Mutations in a minibinder modelled against a TerB family protein

The starting design was a 75-residue minibinder with three helices, placed against a TerB family tellurite resistance protein from Chromatiales. The target sequence may represent a single domain. All structures here were computed, and the verdicts came from predictions rather than measured affinities.

Target: MIKRLLDQIVAVISAPASPTTDAAARDAAIRMATAVLMVDVARADHVFEDSEFERVLQLVQSHFRLAPEDAAELVSLASDKAEELTSAYEVTSILHQYLDADEEARIVGLLWQVAYADGQLDKYEDSLVLKISDLLHVSRGRVMRLKHDAAQEARQRSS

Starting design: SRRAKKLRWYRHLRRLAPEVAERHLAEDPSEESVRRSTAALRDFFRALDEAYRDPSKGVSDLMALFRAFMARLAA

A model of the two together, with the target as the first chain:
Amino acid sequence: MIKRLLDQIVAVISAPASPTTDAAARDAAIRMATAVLMVDVARADHVFEDSEFERVLQLVQSHFRLAPEDAAELVSLASDKAEELTSAYEVTSILHQYLDADEEARIVGLLWQVAYADGQLDKYEDSLVLKISDLLHVSRGRVMRLKHDAAQEARQRSS
Amino acid sequence: SRRAKKLRWYRHLRRLAPEVAERHLAEDPSEESVRRSTAALRDFFRALDEAYRDPSKGVSDLMALFRAFMARLAA
Repeated sequence: MIKRLLDQIVAVISAPASPTTDAAARDAAIRMATAVLMVDVARADHVFEDSEFERVLQLVQSHFRLAPEDAAELVSLASDKAEELTSAYEVTSILHQYLDADEEARIVGLLWQVAYADGQLDKYEDSLVLKISDLLHVSRGRVMRLKHDAAQEARQRSS
Repeated sequence: SRRAKKLRWYRHLRRLAPEVAERHLAEDPSEESVRRSTAALRDFFRALDEAYRDPSKGVSDLMALFRAFMARLAA
């Protein structure tokens, strides 16, 4: 079931370049799952603000080393997928299958960076990142350190 | 809202397309490549503006036009 879902996601992401290996499929699934979670956080208050949109694009480019046009495609597809899903569980299951503890913590760091895109954190974004972090099995102490780091980074961007 | 999302993607793609063309031209600066990139950009901007103004078109239609533009640069 999870492998079949991964295959479907890979097929959608990989146009026009077709994946020919399990490693390519794995990497594509990780990119899509991460992007979906980032979009979910950005939309947590039902308003996808321009600052969060720009931040999501910036972060997928830097984290996955994507050209801007590839990031645009990924975020567009992830936005469609996020609207279809009713829960983060399926997406976090994909990430937990492939990522180690340090990599999962890095994903949580990205989610905090999205939540702090305009320098402010709203209650719905905070709650959703904490919920996702629980599903990814990242310890609360580590989650809170990553939150603090993202808040500091956001303040420095503003000065 | 759907209108706000469409505007967001319209502005992003309109800004991004010249950047993509410029990178392509840096890799192949031939006169043919310049003509193809210029024509592709011109046709893309016209089609994108048209799709943006058409209320029956959404973000997926804008993205399809952008994919066609990128394919034309690669040809």

Binder helices 1 and 3 formed the interface. On helix 1, R8, W9 and H12 gathered around the target's F53, while L16 and V20 lay along its P68–E69 stretch. Helix 3 rested against the target's E69, E73 and S76. Basic binder residues paired with the target's acidic D50, E54, E69, E73 and E83. Each mutant was built from, and compared with, the baseline, meaning the best design up to that point.

Mutant 1. E19Q removed a negative charge from binder helix 1, at a position with no steady target contact. The mutation likely disfavored complex formation. Q19 made no steady contact either, so the contacts did not explain the decline.

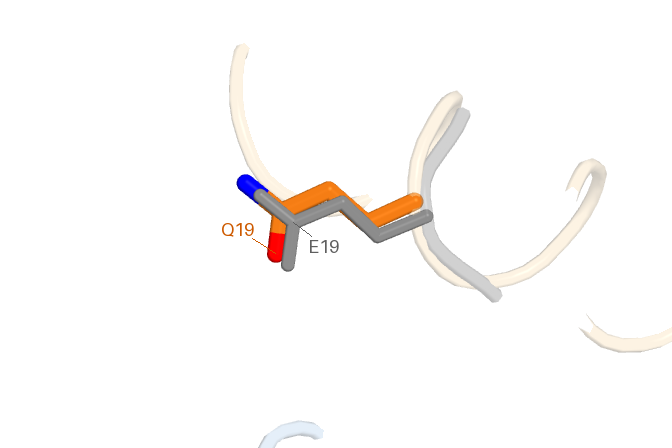
Close-up of E19Q, with no target residue near enough to draw; in close-ups, the old side chain is gray, the new one orange and target residues blue. These views use one predicted model apiece and draw its polar contacts as dashes; some don't hold up in repeat predictions, and the text doesn't count them.

Mutant 2. M63Q and M70F were tried together on helix 3, where M63 had packed against the target's E73 and S76, and M70 against E69. Binding dropped sharply, per the model. The mutant could not be placed on the target with confidence. A polar amide at 63 or a rigid ring at 70 may have fitted poorly, but their effects could not be separated.

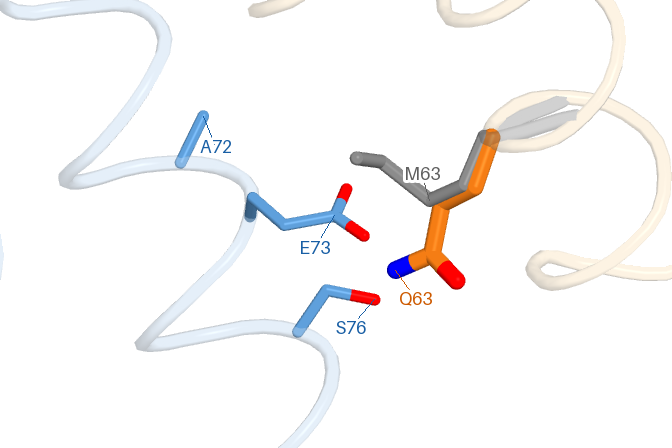
M63Q beside target A72, E73 and S76, with the mutant laid onto the baseline's pose.

Mutant 3. R23Y replaced a helix 1 arginine that had formed a salt bridge with the target's E69. Introduced into the baseline, it produced a large loss in predicted binding. No reliable binding pose emerged. Tyrosine carries no positive charge, and losing the pairing with E69 was a plausible cause.

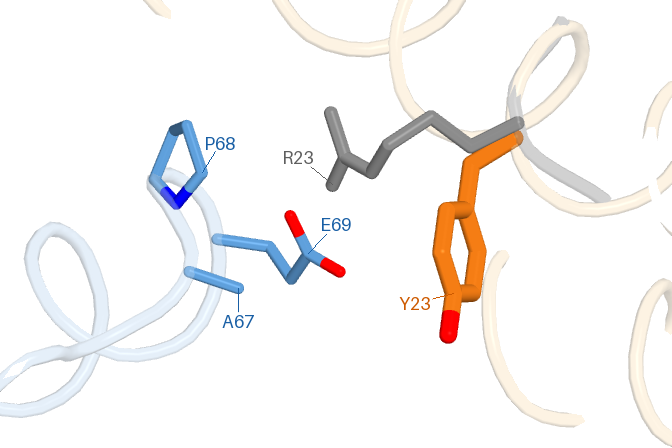
R23Y beside target A67, P68 and E69, with the mutant laid onto the baseline's pose.

Mutant 4. M70L changed the helix 3 methionine that lay against the target's E69. Modelled in complex with the target, this mutant was seemingly a stronger binder, and it became the baseline. L70 kept the same partner. The shorter, less flexible leucine may have fitted more snugly against the glutamate's nonpolar stem, although the contacts alone did not show why it was preferred.

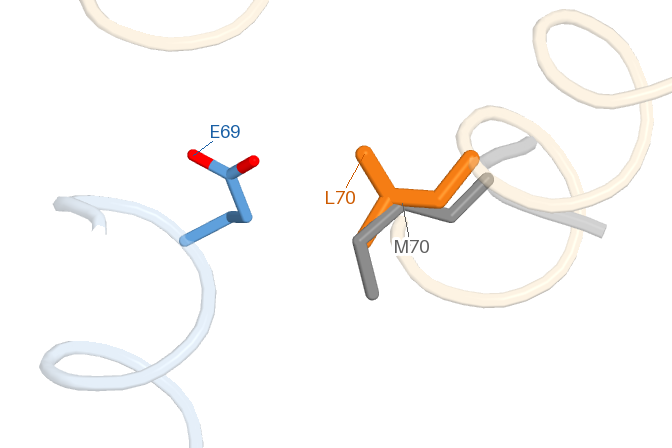
M70L beside target E69.

Mutant 5. R8A and R11Y removed two helix 1 arginines, both salt-bridged to the target's D50. R8 had also packed against F48 and F53 and hydrogen-bonded to the F48 backbone. The pair likely disfavored complex formation by a wide margin. A8 retained only F53, and Y11 had no steady partner. Stripping the polar contacts from this loop and the adjoining helix probably explained the loss, though neither mutation was tested alone.

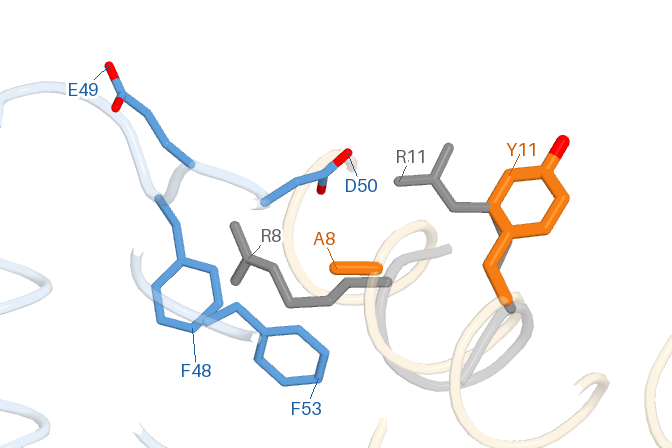
R8A and R11Y beside target F48, E49, D50 and F53.

Mutant 6. W9F reduced the size of the helix 1 aromatic that spanned the target's F53, A72, V75 and S76. Modelled binding fell steeply. F9 kept the other partners but no longer reached A72. Nearby, binder K5 gained a hydrogen bond to S79, and R8 shifted its packing from F48 to E49 and D50. The larger indole ring apparently filled this mostly nonpolar patch between target helices better than a phenyl ring could.

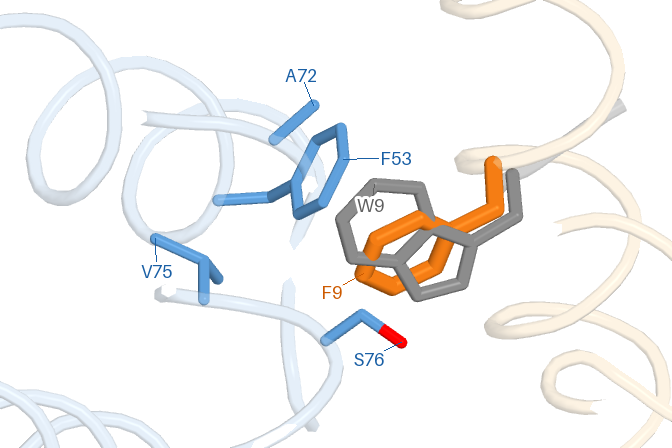
W9F beside target F53, A72, V75 and S76.

Mutant 7. R8Q and L16M both lay on helix 1. R8 had engaged the target's F48, D50 and F53, and L16 had rested on P68 and E69. Together they produced no net change in predicted binding, and the baseline was retained. Q8 lost the packing against F48 but kept the backbone hydrogen bond and F53, and it hydrogen-bonded to D50 in place of the salt bridge. M16 kept leucine's partners and added A72. Each residue may have been an adequate substitute, or a gain at one site may have offset a loss at the other.

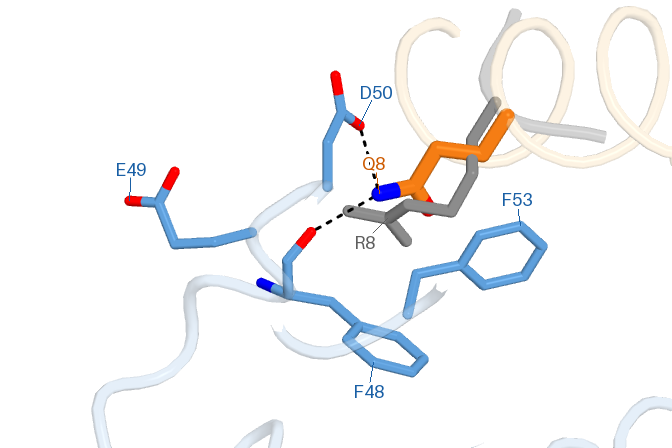
R8Q beside target F48, E49, D50 and F53.

Mutant 8. T38E added a negative charge to helix 2, where the threonine had no steady contact with the target. In the model, this mutant was seemingly a much weaker binder. Its placement on the target was uncertain, and no direct contact accounted for the result.

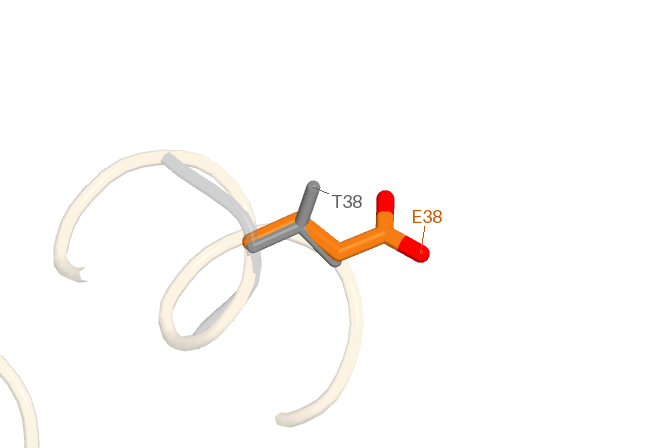
T38E, with the mutant laid onto the baseline's pose and no target residue near enough to draw.

Mutant 9. R67H altered the helix 3 arginine that paired with the target's E73. The mutation likely disfavored complex formation strongly. H67 only grazed E73. Histidine is shorter than arginine and mostly uncharged at neutral pH, so it probably lacked both the reach and the charge for a salt bridge.

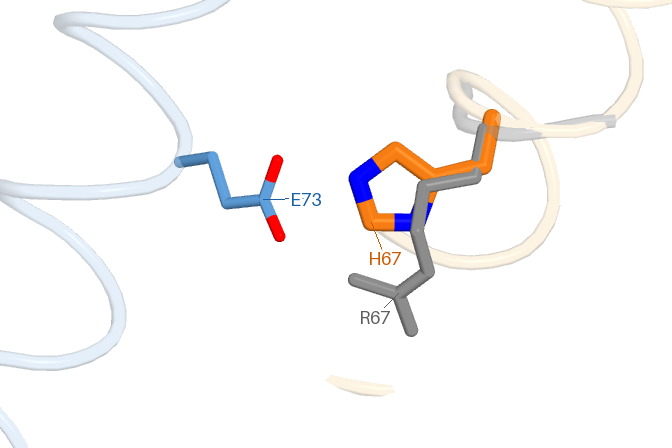
R67H beside target E73.

Mutant 10. W9F was combined with R11K on helix 1. W9 had covered the patch from the target's F53 to S76, and R11 had paired with D50. Binding dropped considerably, according to the model. K11 preserved the salt bridge, while F9 again missed A72. New contacts from binder K5 to D80, R8 to E49 and M63 to A72 did not compensate. Because W9F alone had caused a large loss, it was the likelier cause here.

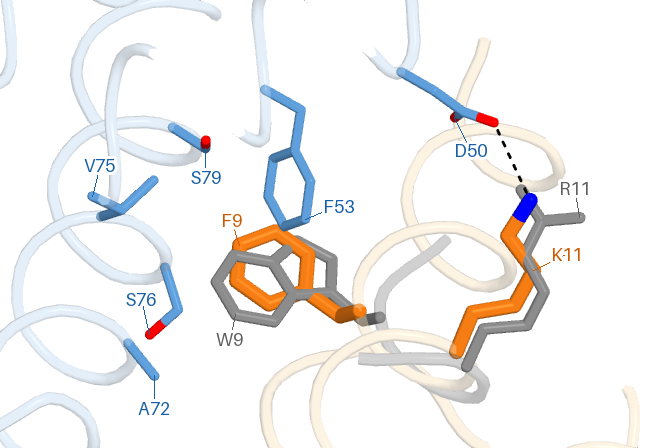
W9F and R11K beside target D50, F53, A72, V75, S76 and S79.

Mutant 11. R23K on helix 1 and F66L on helix 3 changed two neighbors of the target's E69, the first salt-bridged to it and the second packed against it. Introduced into the baseline, they produced a loss in computed binding. Neither new residue held a steady target contact, although binder M63 gained A72. Lysine kept the charge but perhaps lacked arginine's reach. That reading agreed with R23Y, which also removed this arginine, but the mutations were not separated.

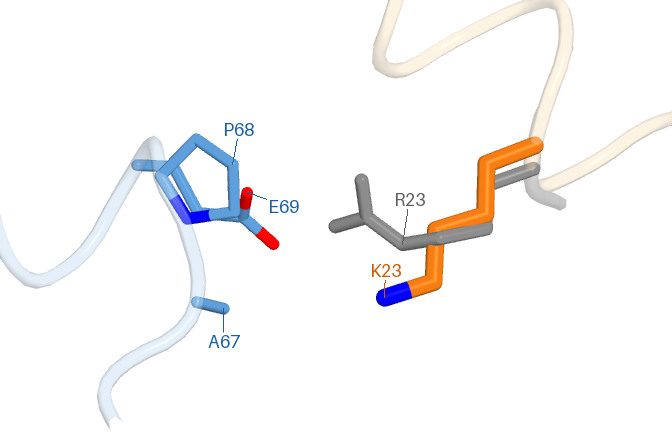
R23K beside target A67, P68 and E69.

Mutant 12. L16K put a charge on helix 1 where leucine had lain against the target's P68 and E69. The modelled mutant appeared to be a far weaker binder. The prediction settled on no dependable pose. Since methionine had been tolerated here alongside R8Q, the site seemed to favor a nonpolar side chain, despite the nearby glutamate.

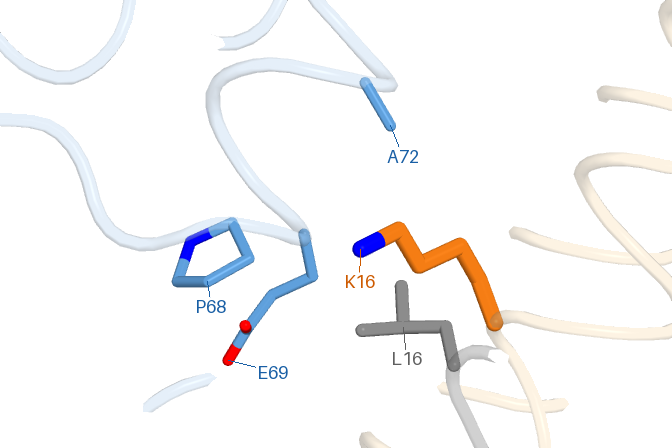
L16K beside target P68, E69 and A72.

Mutant 13. K5M replaced a lysine near the start of helix 1 that had formed a salt bridge with the target's E83. The mutation likely favored complex formation and was carried forward with M70L. M5 gave up E83 and packed against F48 and F53, while binder R8 moved its packing from F48 to E49. Covering these aromatic rings with a flexible, nonpolar side chain was probably worth more than an ion pair at the edge of the site.

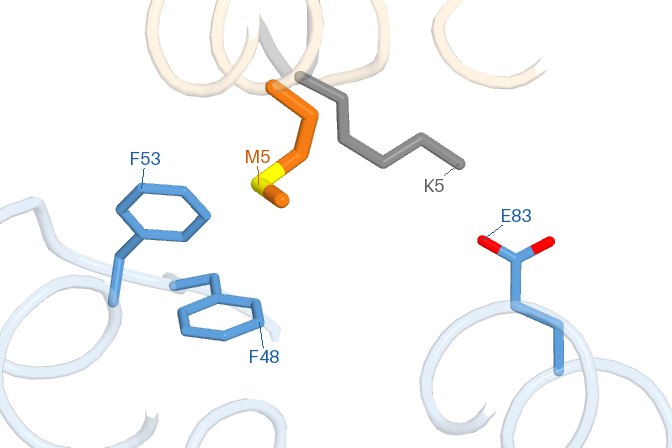
K5M beside target F48, F53 and E83.

Mutant 14. R15E reversed the charge of the helix 1 residue paired with the target's E54. Binding fell markedly, per the model. No trustworthy arrangement of the complex was found. The mutation presumably turned an attraction into a repulsion on an already acidic surface.

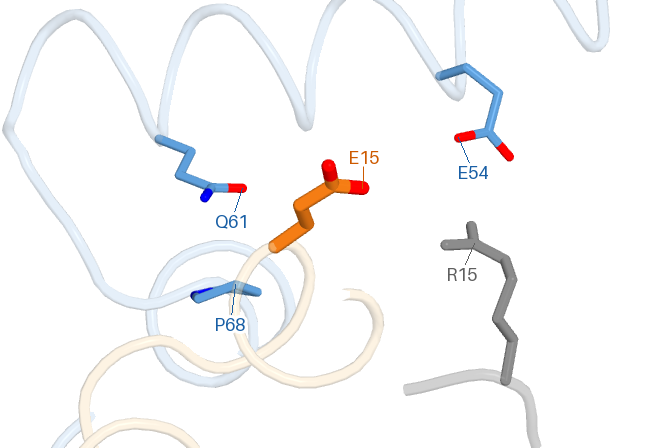
R15E beside target E54, Q61 and P68, with the mutant laid onto the baseline's pose.

Mutant 15. T38E on helix 2 was combined with F66L on helix 3. T38 had no steady target partner, and F66 had packed against the target's E69. The pair produced a gain in predicted binding, and both mutations joined the baseline. E38 made no steady contact, L66 only brushed E69, and binder M63 added A72. The smaller residue at 66 may have let helix 3 settle differently, but the contacts did not explain the gain well. Both mutations had appeared in poorer mutants before K5M was adopted, so their effects seemed to depend on context, and neither could be credited alone.

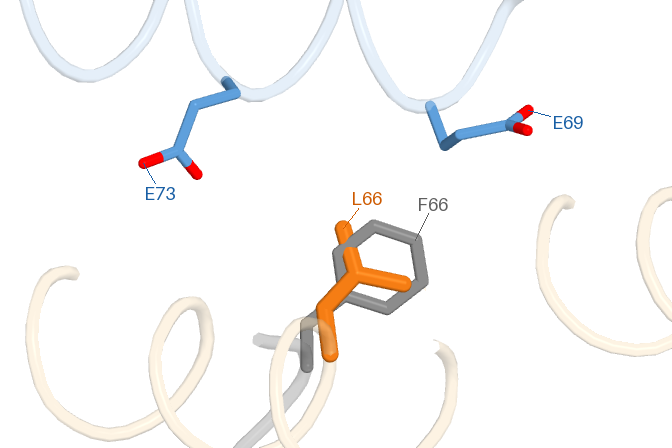
F66L beside target E69 and E73.

Mutant 16. H12Y enlarged the helix 1 residue lying against the target's F53 and L57, and E31G changed a helix 2 position with no steady target contact. Modelled with the target, the mutant was seemingly a much weaker binder. It adopted a different pose, with Y12 against Q61 and G31 still lacking a steady partner. Tyrosine may have been too large for the histidine's place, or glycine may have loosened helix 2.

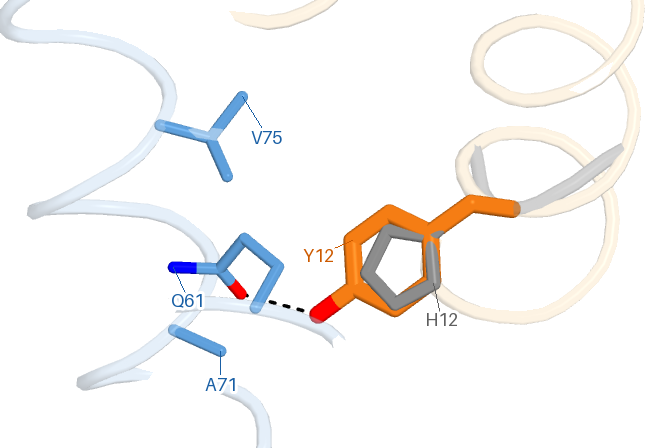
H12Y beside target Q61, A71 and V75, with the baseline binder laid onto the new pose.

Mutant 17. R14K and E19Q changed two helix 1 positions that had no steady target contacts. The pair likely left complex formation essentially unaffected and was not adopted. Neither new residue engaged the target. The contacts did not reveal why E19Q had fared worse on its own in the starting design.

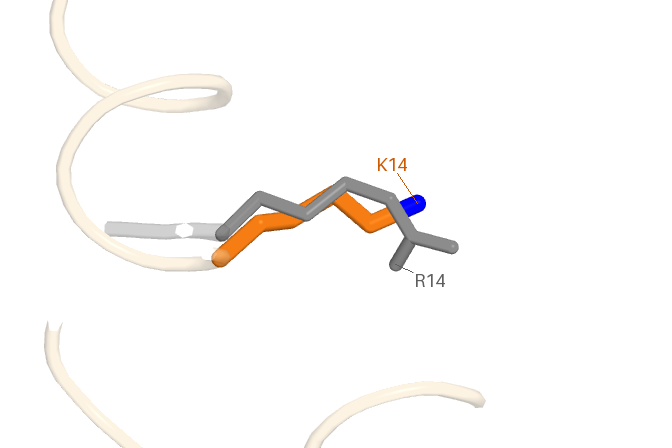
R14K, with no target residue near enough to draw.

The best design overall was mutant 15, carrying K5M, T38E, F66L and M70L. Its interface was modelled with confidence, and it was predicted to bind far better than the starting design.

Final design: SRRAMKLRWYRHLRRLAPEVAERHLAEDPSEESVRRSEAALRDFFRALDEAYRDPSKGVSDLMALLRAFLARLAA

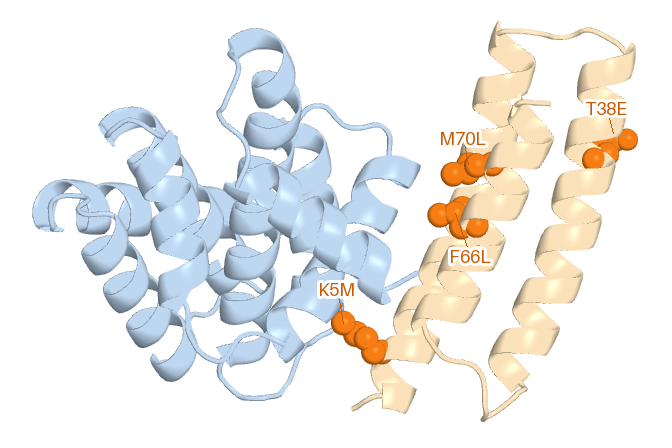
The whole final complex, with the target pale blue, the binder pale orange and side chains that differ from the start as orange spheres.

Against this target, the predictions favored a nonpolar center bordered by positive charges. At the center, they preferred tryptophan at binder position 9 to span the target's F53, A72, V75 and S76, and methionine at 5 to cover F48 and F53. A nonpolar residue suited position 16 against P68 and E69, and leucine suited 70 against E69. H12 and M63 were retained, though each was changed only alongside another mutation. Around this center, the predictions favored arginines at 15, 23 and 67, facing the target's E54, E69 and E73. Position 8 appeared to need a side chain able to hydrogen-bond to the F48 backbone and D50, whereas the salt bridges from binder positions 5 and 11 were absent from the final interface. The predictions disfavored shrinking W9, placing lysine at 16, and putting acidic or neutral residues opposite the target's E54, E69 and E73 in place of those arginines. E38 and L66 were favored only as a pair, in a design already carrying M5 and L70.